Side-chain changes in a minibinder against a GFA family protein

The starting design was a 73-residue minibinder with four strands and two helices, modelled with its sheet against a GFA family protein from Pseudomonadota.

Target sequence: MVSLAITKHCPASNPLLRGTFRLTNARGQQQQETSMPTYRGACHCGAVTFRLMSDIAEPATCDCSLCRQRNALMTKAHEGALKMLGGGELLSVYEWNTHRAKHFFCSRCSIDTFHRKRAAPDHFGFNVFCLEDFDPASVAVRATEGIGMSAMDPNARTQWPGPREVGWRGTV

Starting design: QRYDSSYAARYDNLDGREIVLFLSGGKATFYTFEDGRAKPLKQEDVDEQQYDNLLKIAQNPEEVLELIRAAQQ

Folding the sequences together gives this model.
């Protein structure tokens, strides 16, 4: 007796999901291939490790009171771009002000690794100084204004983050 | 406007492979990983309706696997 659980291929009449990419240039060579870098990240002591898929085009500073003390340079990415590789149980969380952002730091060496963003909690800011083989001097840095976020504002507008990936089960 | 944010759905094991569906900049890309590097399996330009459909499909790993298999023949 053979029981095959085959995934029913949808004979989709929807060509949008079956799309054939036309990869052309004047010589017929492949064009438009997306290169999405993958970085390994770690805290200073190395106990917390992660992977980040990001092109890190414009990392940002923020001038809110917390960010001024951390001297951090952050890049934004969706939570699905993060994969914990090890040491997630060593992360501690700091919250302040509106208590909507979640700042993760290594409990052994104090290094701020990444944080869930206040206005878009399905996104993280990643401390780019934790990333292997990334040179922060090689990219333009964007300054953001966070000084208004130092005040408690119960009416602050929260961006709708959209559906979460069902399988997200990380400690963070 | 709402396509200026990225979305990523990560699947630890779809038919023996790690897969990430990445939605950003009006593009949808399926990646797998070989030797620690992301390798694109399929990339497509998407409009708003296609984006929303992919977000719904991303909640069901079996449907994602069907899309990948169809794209690879």
């Amino acid at each position: 007796m053979v029981s095959l659980a085959i995934t029913k291929h949808c004979p989709a009449s929807n060509p949008l999901l079956r799309g054939t990419f036309r990869l052309t240039n004047a010589r017929g060579q492949q064009q438009q291939e997306t290169s999405m870098p993958t970085y390994r990240g770690a805290c200073h002591c190395g106990a917390v490790t992660f992977r980040l898929m990001s092109d890190i085009a414009e990392p940002a500073t923020c001038d809110c009171s917390l960010c001024r003390q951390r001297n951090a340079l952050m890049t934004k990415a969706h939570e699905g771009a993060l994969k914990m590789l090890g040491g997630g149980e060593l992360l501690s969380v700091y919250e302040w002000n509106t208590h909507r952002a979640k700042h993760f730091f290594c409990s052994r060496c104090s290094i701020d690794t990444f944080h869930r963003k206040r206005a878009a909690p399905d996104h993280f800011g990643f401390n780019v100084f934790c990333l292997e083989d990334f040179d922060p001097a090689s990219v333009a840095v964007r300054a953001t204004e966070g000084i208004g976020m130092s005040a408690m504002d119960p009416n602050a507008r929260t961006q709708w983050p959209g559906p979460r990936e069902v399988g997200w089960r990380g400690t963070v | 406007q709402r396509y200026d944010s990225s979305y990523a759905a990560r699947y630890d094991n779809l038919d023996g492979r790690e897969i990430v569906l990445f939605l950003s900049g009006g593009k949808a890309t399926f990646y797998t990983f070989e030797d620690g590097r992301a390798k694109p399996l399929k990339q497509e330009d998407v409009d708003e309706q296609q984006y929303d459909n992919l977000l719904k499909i991303a909640q069901n790993p079996e449907e994602v696997l069907e899309l990948i298999r169809a794209a690879q023949q």

The binder's first strand lay along target His78 and Gly80, while its Val20, Phe22, Tyr31 and Phe33 covered a patch formed by target Met36 and Met53. Binder Glu18 made salt bridges to target Arg51 and Lys83, and Leu67, in the binder's second helix, rested on target Leu17. All structures and outcomes here were computed, and none was confirmed by experiment.

1. K27Q replaced a third-strand lysine that had no steady contact with the target. Judged against the starting design, the change conferred greatly diminished predicted binding. The variant could not be placed reliably on the target, and the contacts did not explain the loss.

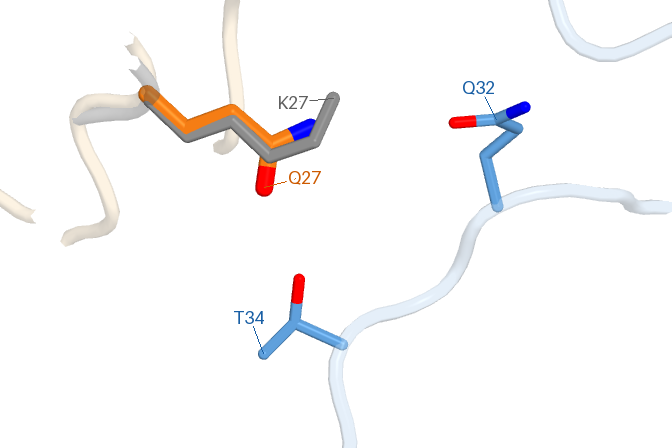
K27Q is overlaid on the earlier pose near target Gln32 and Thr34, with the old side chain gray, the new one orange and target residues blue. Throughout, dashed lines are the polar contacts of just the one model drawn; the discussion ignores those that don't recur across predictions.

2. A8E and K42I were made together. Binder Ala8, in the first strand, had hydrogen-bonded through its backbone to target His78 and touched Gly80, while Lys42, in the fourth, had lain against target Phe21. With both applied, predicted binding was sharply reduced, and no dependable pose emerged. Glutamate may have crowded the space beside Gly80, but its effect could not be separated from that of K42I.

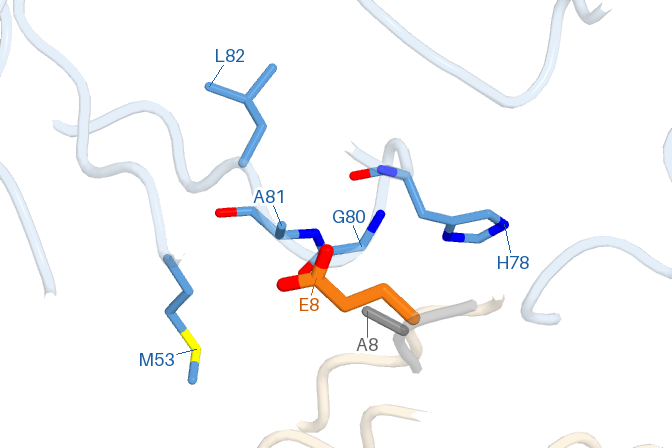
A8E is overlaid on the earlier pose beside target His78, Gly80 and Ala81.

3. E63L replaced a second-helix glutamate that had no consistent partner on the target. The variant showed better predicted binding and became the working design. Leu63 packed against target Leu17, and in a shifted pose binder Asn53 and Lys56 met target Leu16 while binder Leu54 met Thr20. A nonpolar side chain probably suited this leucine-bearing target helix better than a charge, which is costly to bury.

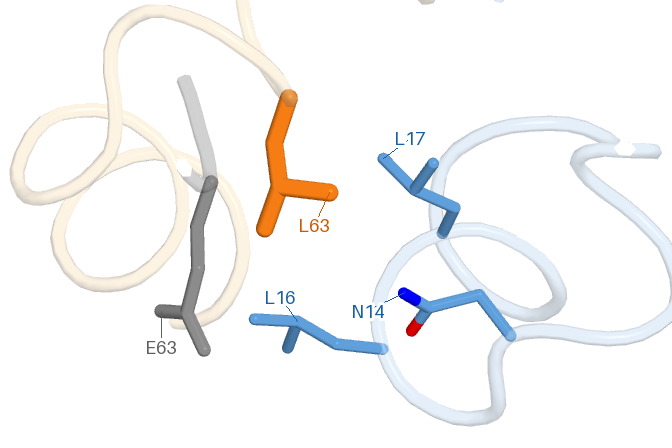
E63L is shown with target Asn14, Leu16 and Leu17.

4. A8L enlarged the alanine that sat against target His78 and Gly80. For this binder, the modelled association was disfavored relative to the working design. Leu8 kept the backbone hydrogen bond and also reached target Ala81, but the pose moved. Binder Glu18 gained packing on target Lys83, while binder Phe33 lost Met53. The added bulk may have levered the sheet away from the methionine patch.

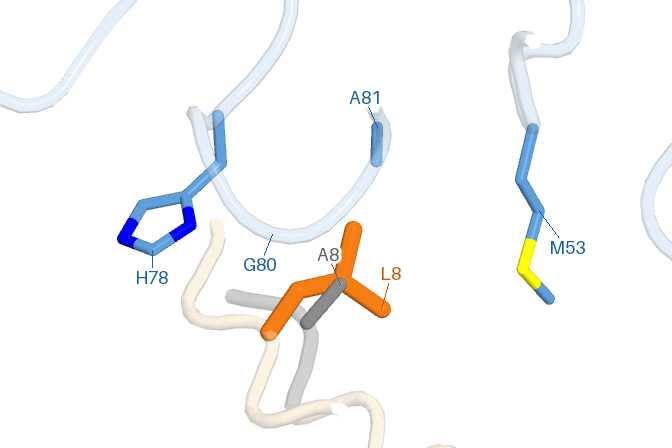
A8L is shown with target Met53, His78, Gly80 and Ala81.

5. A8Q and K27E changed the same alanine, beside target His78 and Gly80, and the third-strand lysine, which still lacked a steady contact. Computed binding was far weaker than that of the working design, and the binder's placement was uncertain. Either change could have been responsible, since each position had already fared poorly when altered alone.

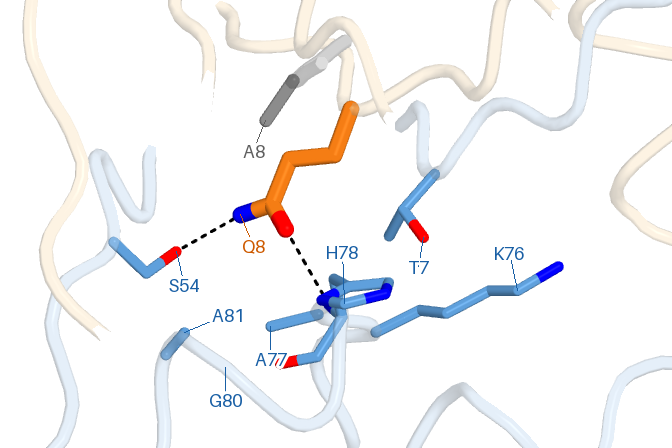
A8Q is shown with target Ala77, His78, Gly80 and Ala81.

6. Q59E put a negative charge on a first-helix position that had touched target Val166. Predicted affinity stayed about level, and the change was not kept. Glu59 had no lasting contact, and the pose shifted so that binder Glu18 packed against target Lys83. The Val166 contact apparently contributed little.

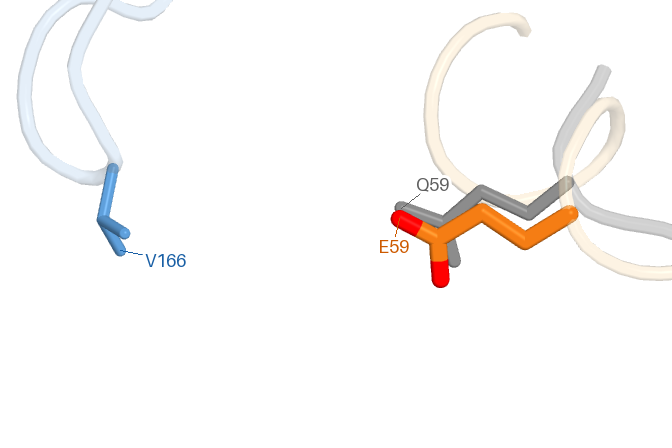
Q59E is shown with target Val166.

7. E18R reversed the charge of the loop residue that formed salt bridges with target Arg51 and Lys83. Compared with the working design, it conferred much poorer predicted binding, with no reliable pose. The likely cause was the exchange of attraction for repulsion at this basic patch.

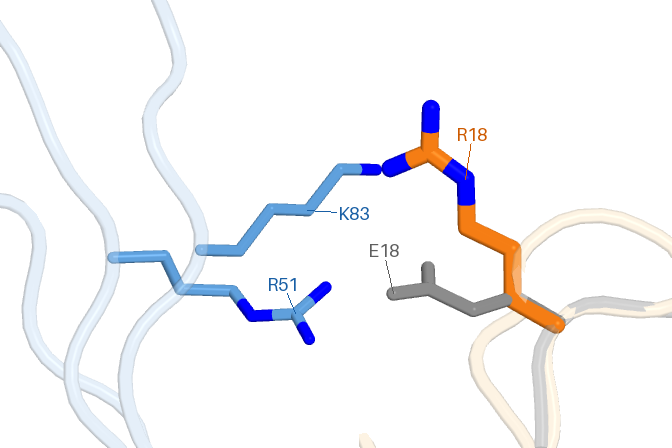
E18R is overlaid on the earlier pose next to target Arg51 and Lys83.

8. L54V shortened a first-helix side chain that had rested on target Thr20. With this change, modelled binding was essentially maintained, and the working design kept leucine. Val54 and binder Ile57 both met target Phe21, and binder Lys42 hydrogen-bonded to the backbone of target Arg22. The new contacts seemed to be worth about as much as the one they replaced.

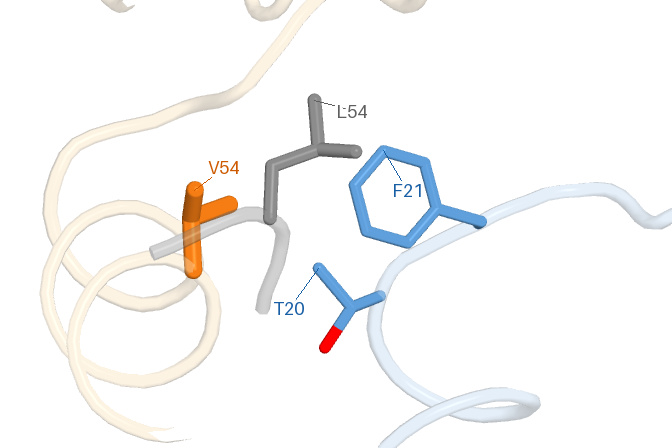
L54V is shown with target Thr20 and Phe21.

9. E44H replaced a fourth-strand glutamate lying against target Thr24. The variant showed roughly unchanged predicted binding and was set aside. His44 also touched Thr24, and a shift in pose brought binder Glu66 onto target Pro11. The contact at position 44 did not appear to need a negative charge.

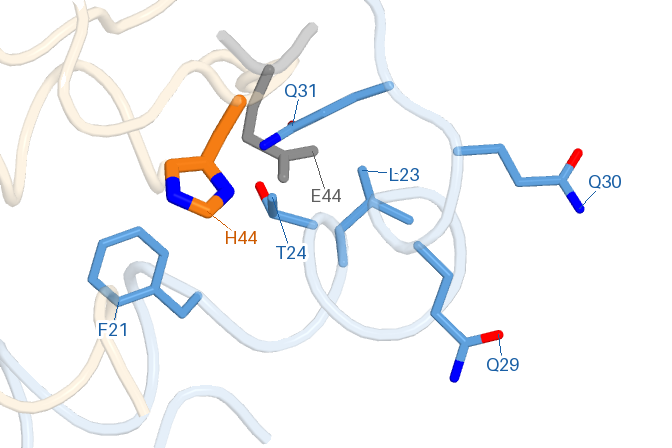
E44H is shown with target Phe21, Leu23, Thr24 and Gln31.

10. G36Q added a side chain to a loop position that had only grazed target Thr38. The predicted association was favored over that of the working design, and the change was carried forward. Gln36 lay against target Arg51 and hydrogen-bonded to it, while binder Tyr31 gained a hydrogen bond to the backbone of target Met36. Glutamine probably supplied the reach that glycine lacked, with an amide well suited to accepting a bond from arginine.

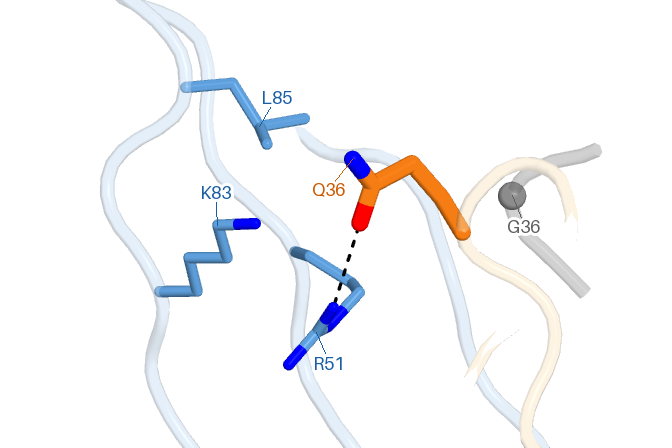
G36Q is shown with target Arg51, Lys83 and Leu85.

11. Q72H altered a residue near the end of the second helix that had no stable target contact. Computed binding was on par with that of the working design, which stayed as it was. His72 likewise found no partner, which probably explained the tolerance. The bond from binder Tyr31 to target Met36 disappeared at no evident cost.

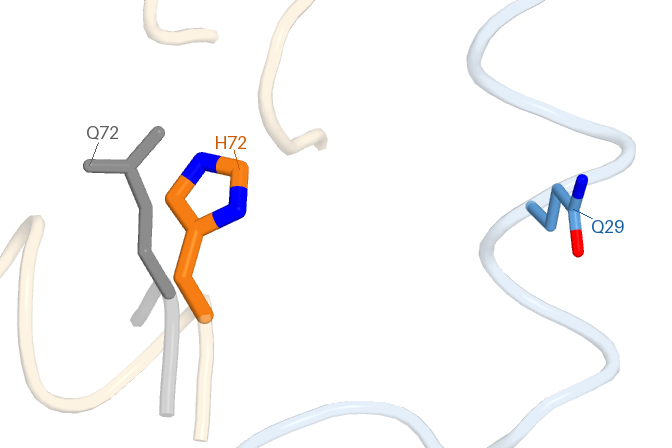
Q72H is shown with target Gln29.

12. E44L replaced the fourth-strand glutamate, which by then lay against target Arg22 and Leu23. Predicted affinity was about flat, and glutamate was retained. In a shifted pose, Leu44 touched only Leu23, and binder Tyr31 again lost its bond to target Met36. The similar results for glutamate, histidine and leucine suggested a permissive position.

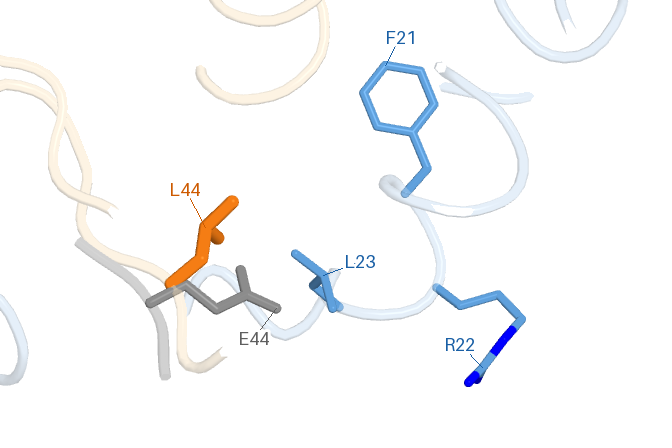
E44L is shown with target Phe21, Arg22 and Leu23.

13. S6E and K56R were made together. The backbone of binder Ser6, in a loop, had hydrogen-bonded to target His123, and Lys56, in the first helix, had leaned on target Leu16. The pair conferred improved predicted binding, and both entered the working design. Glu6 packed against target His78 and hydrogen-bonded to its backbone, whereas Arg56 only brushed Leu16. As the pose shifted, binder Tyr31 moved its hydrogen bond from the backbone of target Met36 to that of Thr34. The new hold on His78 was a plausible contributor, but neither change was tested alone.

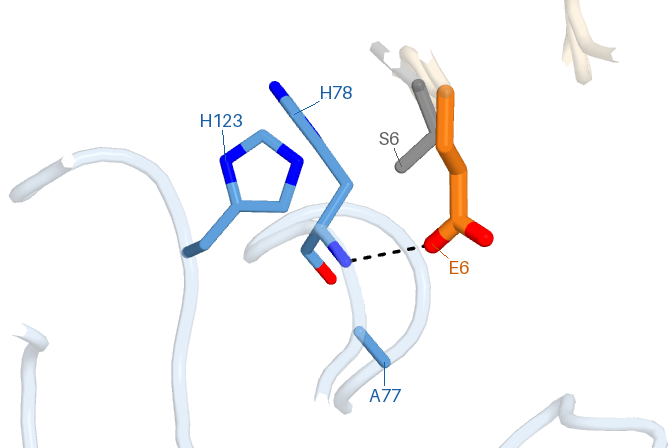
S6E is shown with target Ala77, His78 and His123.

14. L67N and A71N placed two polar amides in the second helix, where Leu67 had packed against target Leu17 and Phe21 and Ala71 had scarcely reached Thr24. With both applied, predicted binding was reduced. Neither asparagine held a contact, and the pose moved, separating binder Asn53 and Ile57 from target Leu16 and breaking the bond from binder Tyr31 to Thr34. Lost nonpolar packing was a likely cause, although the share of each change was unresolved.

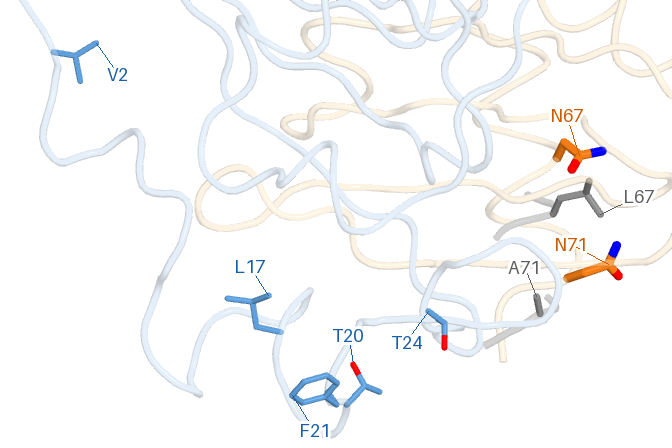
L67N and A71N are shown with target Leu17, Thr20, Phe21 and Thr24.

15. A38I enlarged a fourth-strand alanine in marginal contact with target Met36, Thr38 and Met53. The variant showed far poorer predicted binding and was not kept. No trustworthy pose was obtained, so the reason was uncertain, but the branched side chain may not have fitted between the sheet and the methionines.

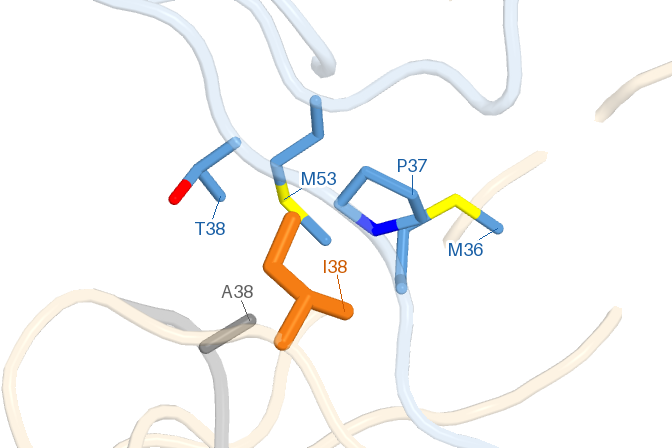
A38I is overlaid on the earlier pose among target Met36, Pro37, Thr38 and Met53.

The best design carried E63L, G36Q, S6E and K56R. Its predicted binding was far better than that of the starting design, and its interface was modelled with confidence.

Final design: QRYDSEYAARYDNLDGREIVLFLSGGKATFYTFEDQRAKPLKQEDVDEQQYDNLLRIAQNPELVLELIRAAQQ

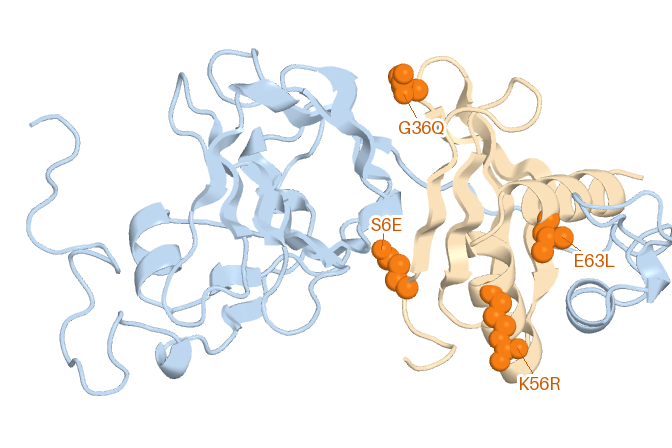
The final complex is shown with the target pale blue, the binder pale orange and the side chains that differ from the start as orange spheres.

For this target, the predictions favored nonpolar binder side chains in two places: Val20, Phe22, Tyr31 and Phe33 over target Met36 and Met53, and Leu54, Ile57, Leu63 and Leu67 against target Leu16, Leu17, Thr20 and Phe21. At the basic patch of target Arg51 and Lys83, they favored an acid at binder position 18 and a hydrogen-bonding glutamine at 36. Beside target His78 they favored a small residue at binder position 8, along with Glu6, which was assessed only together with Arg56. Binder positions 44, 54, 59 and 72 tolerated the changes tried. The predictions weighed against added bulk at 8 or 38, a positive charge at 18, paired asparagines at 67 and 71 and, for no visible reason, replacement of binder Lys27.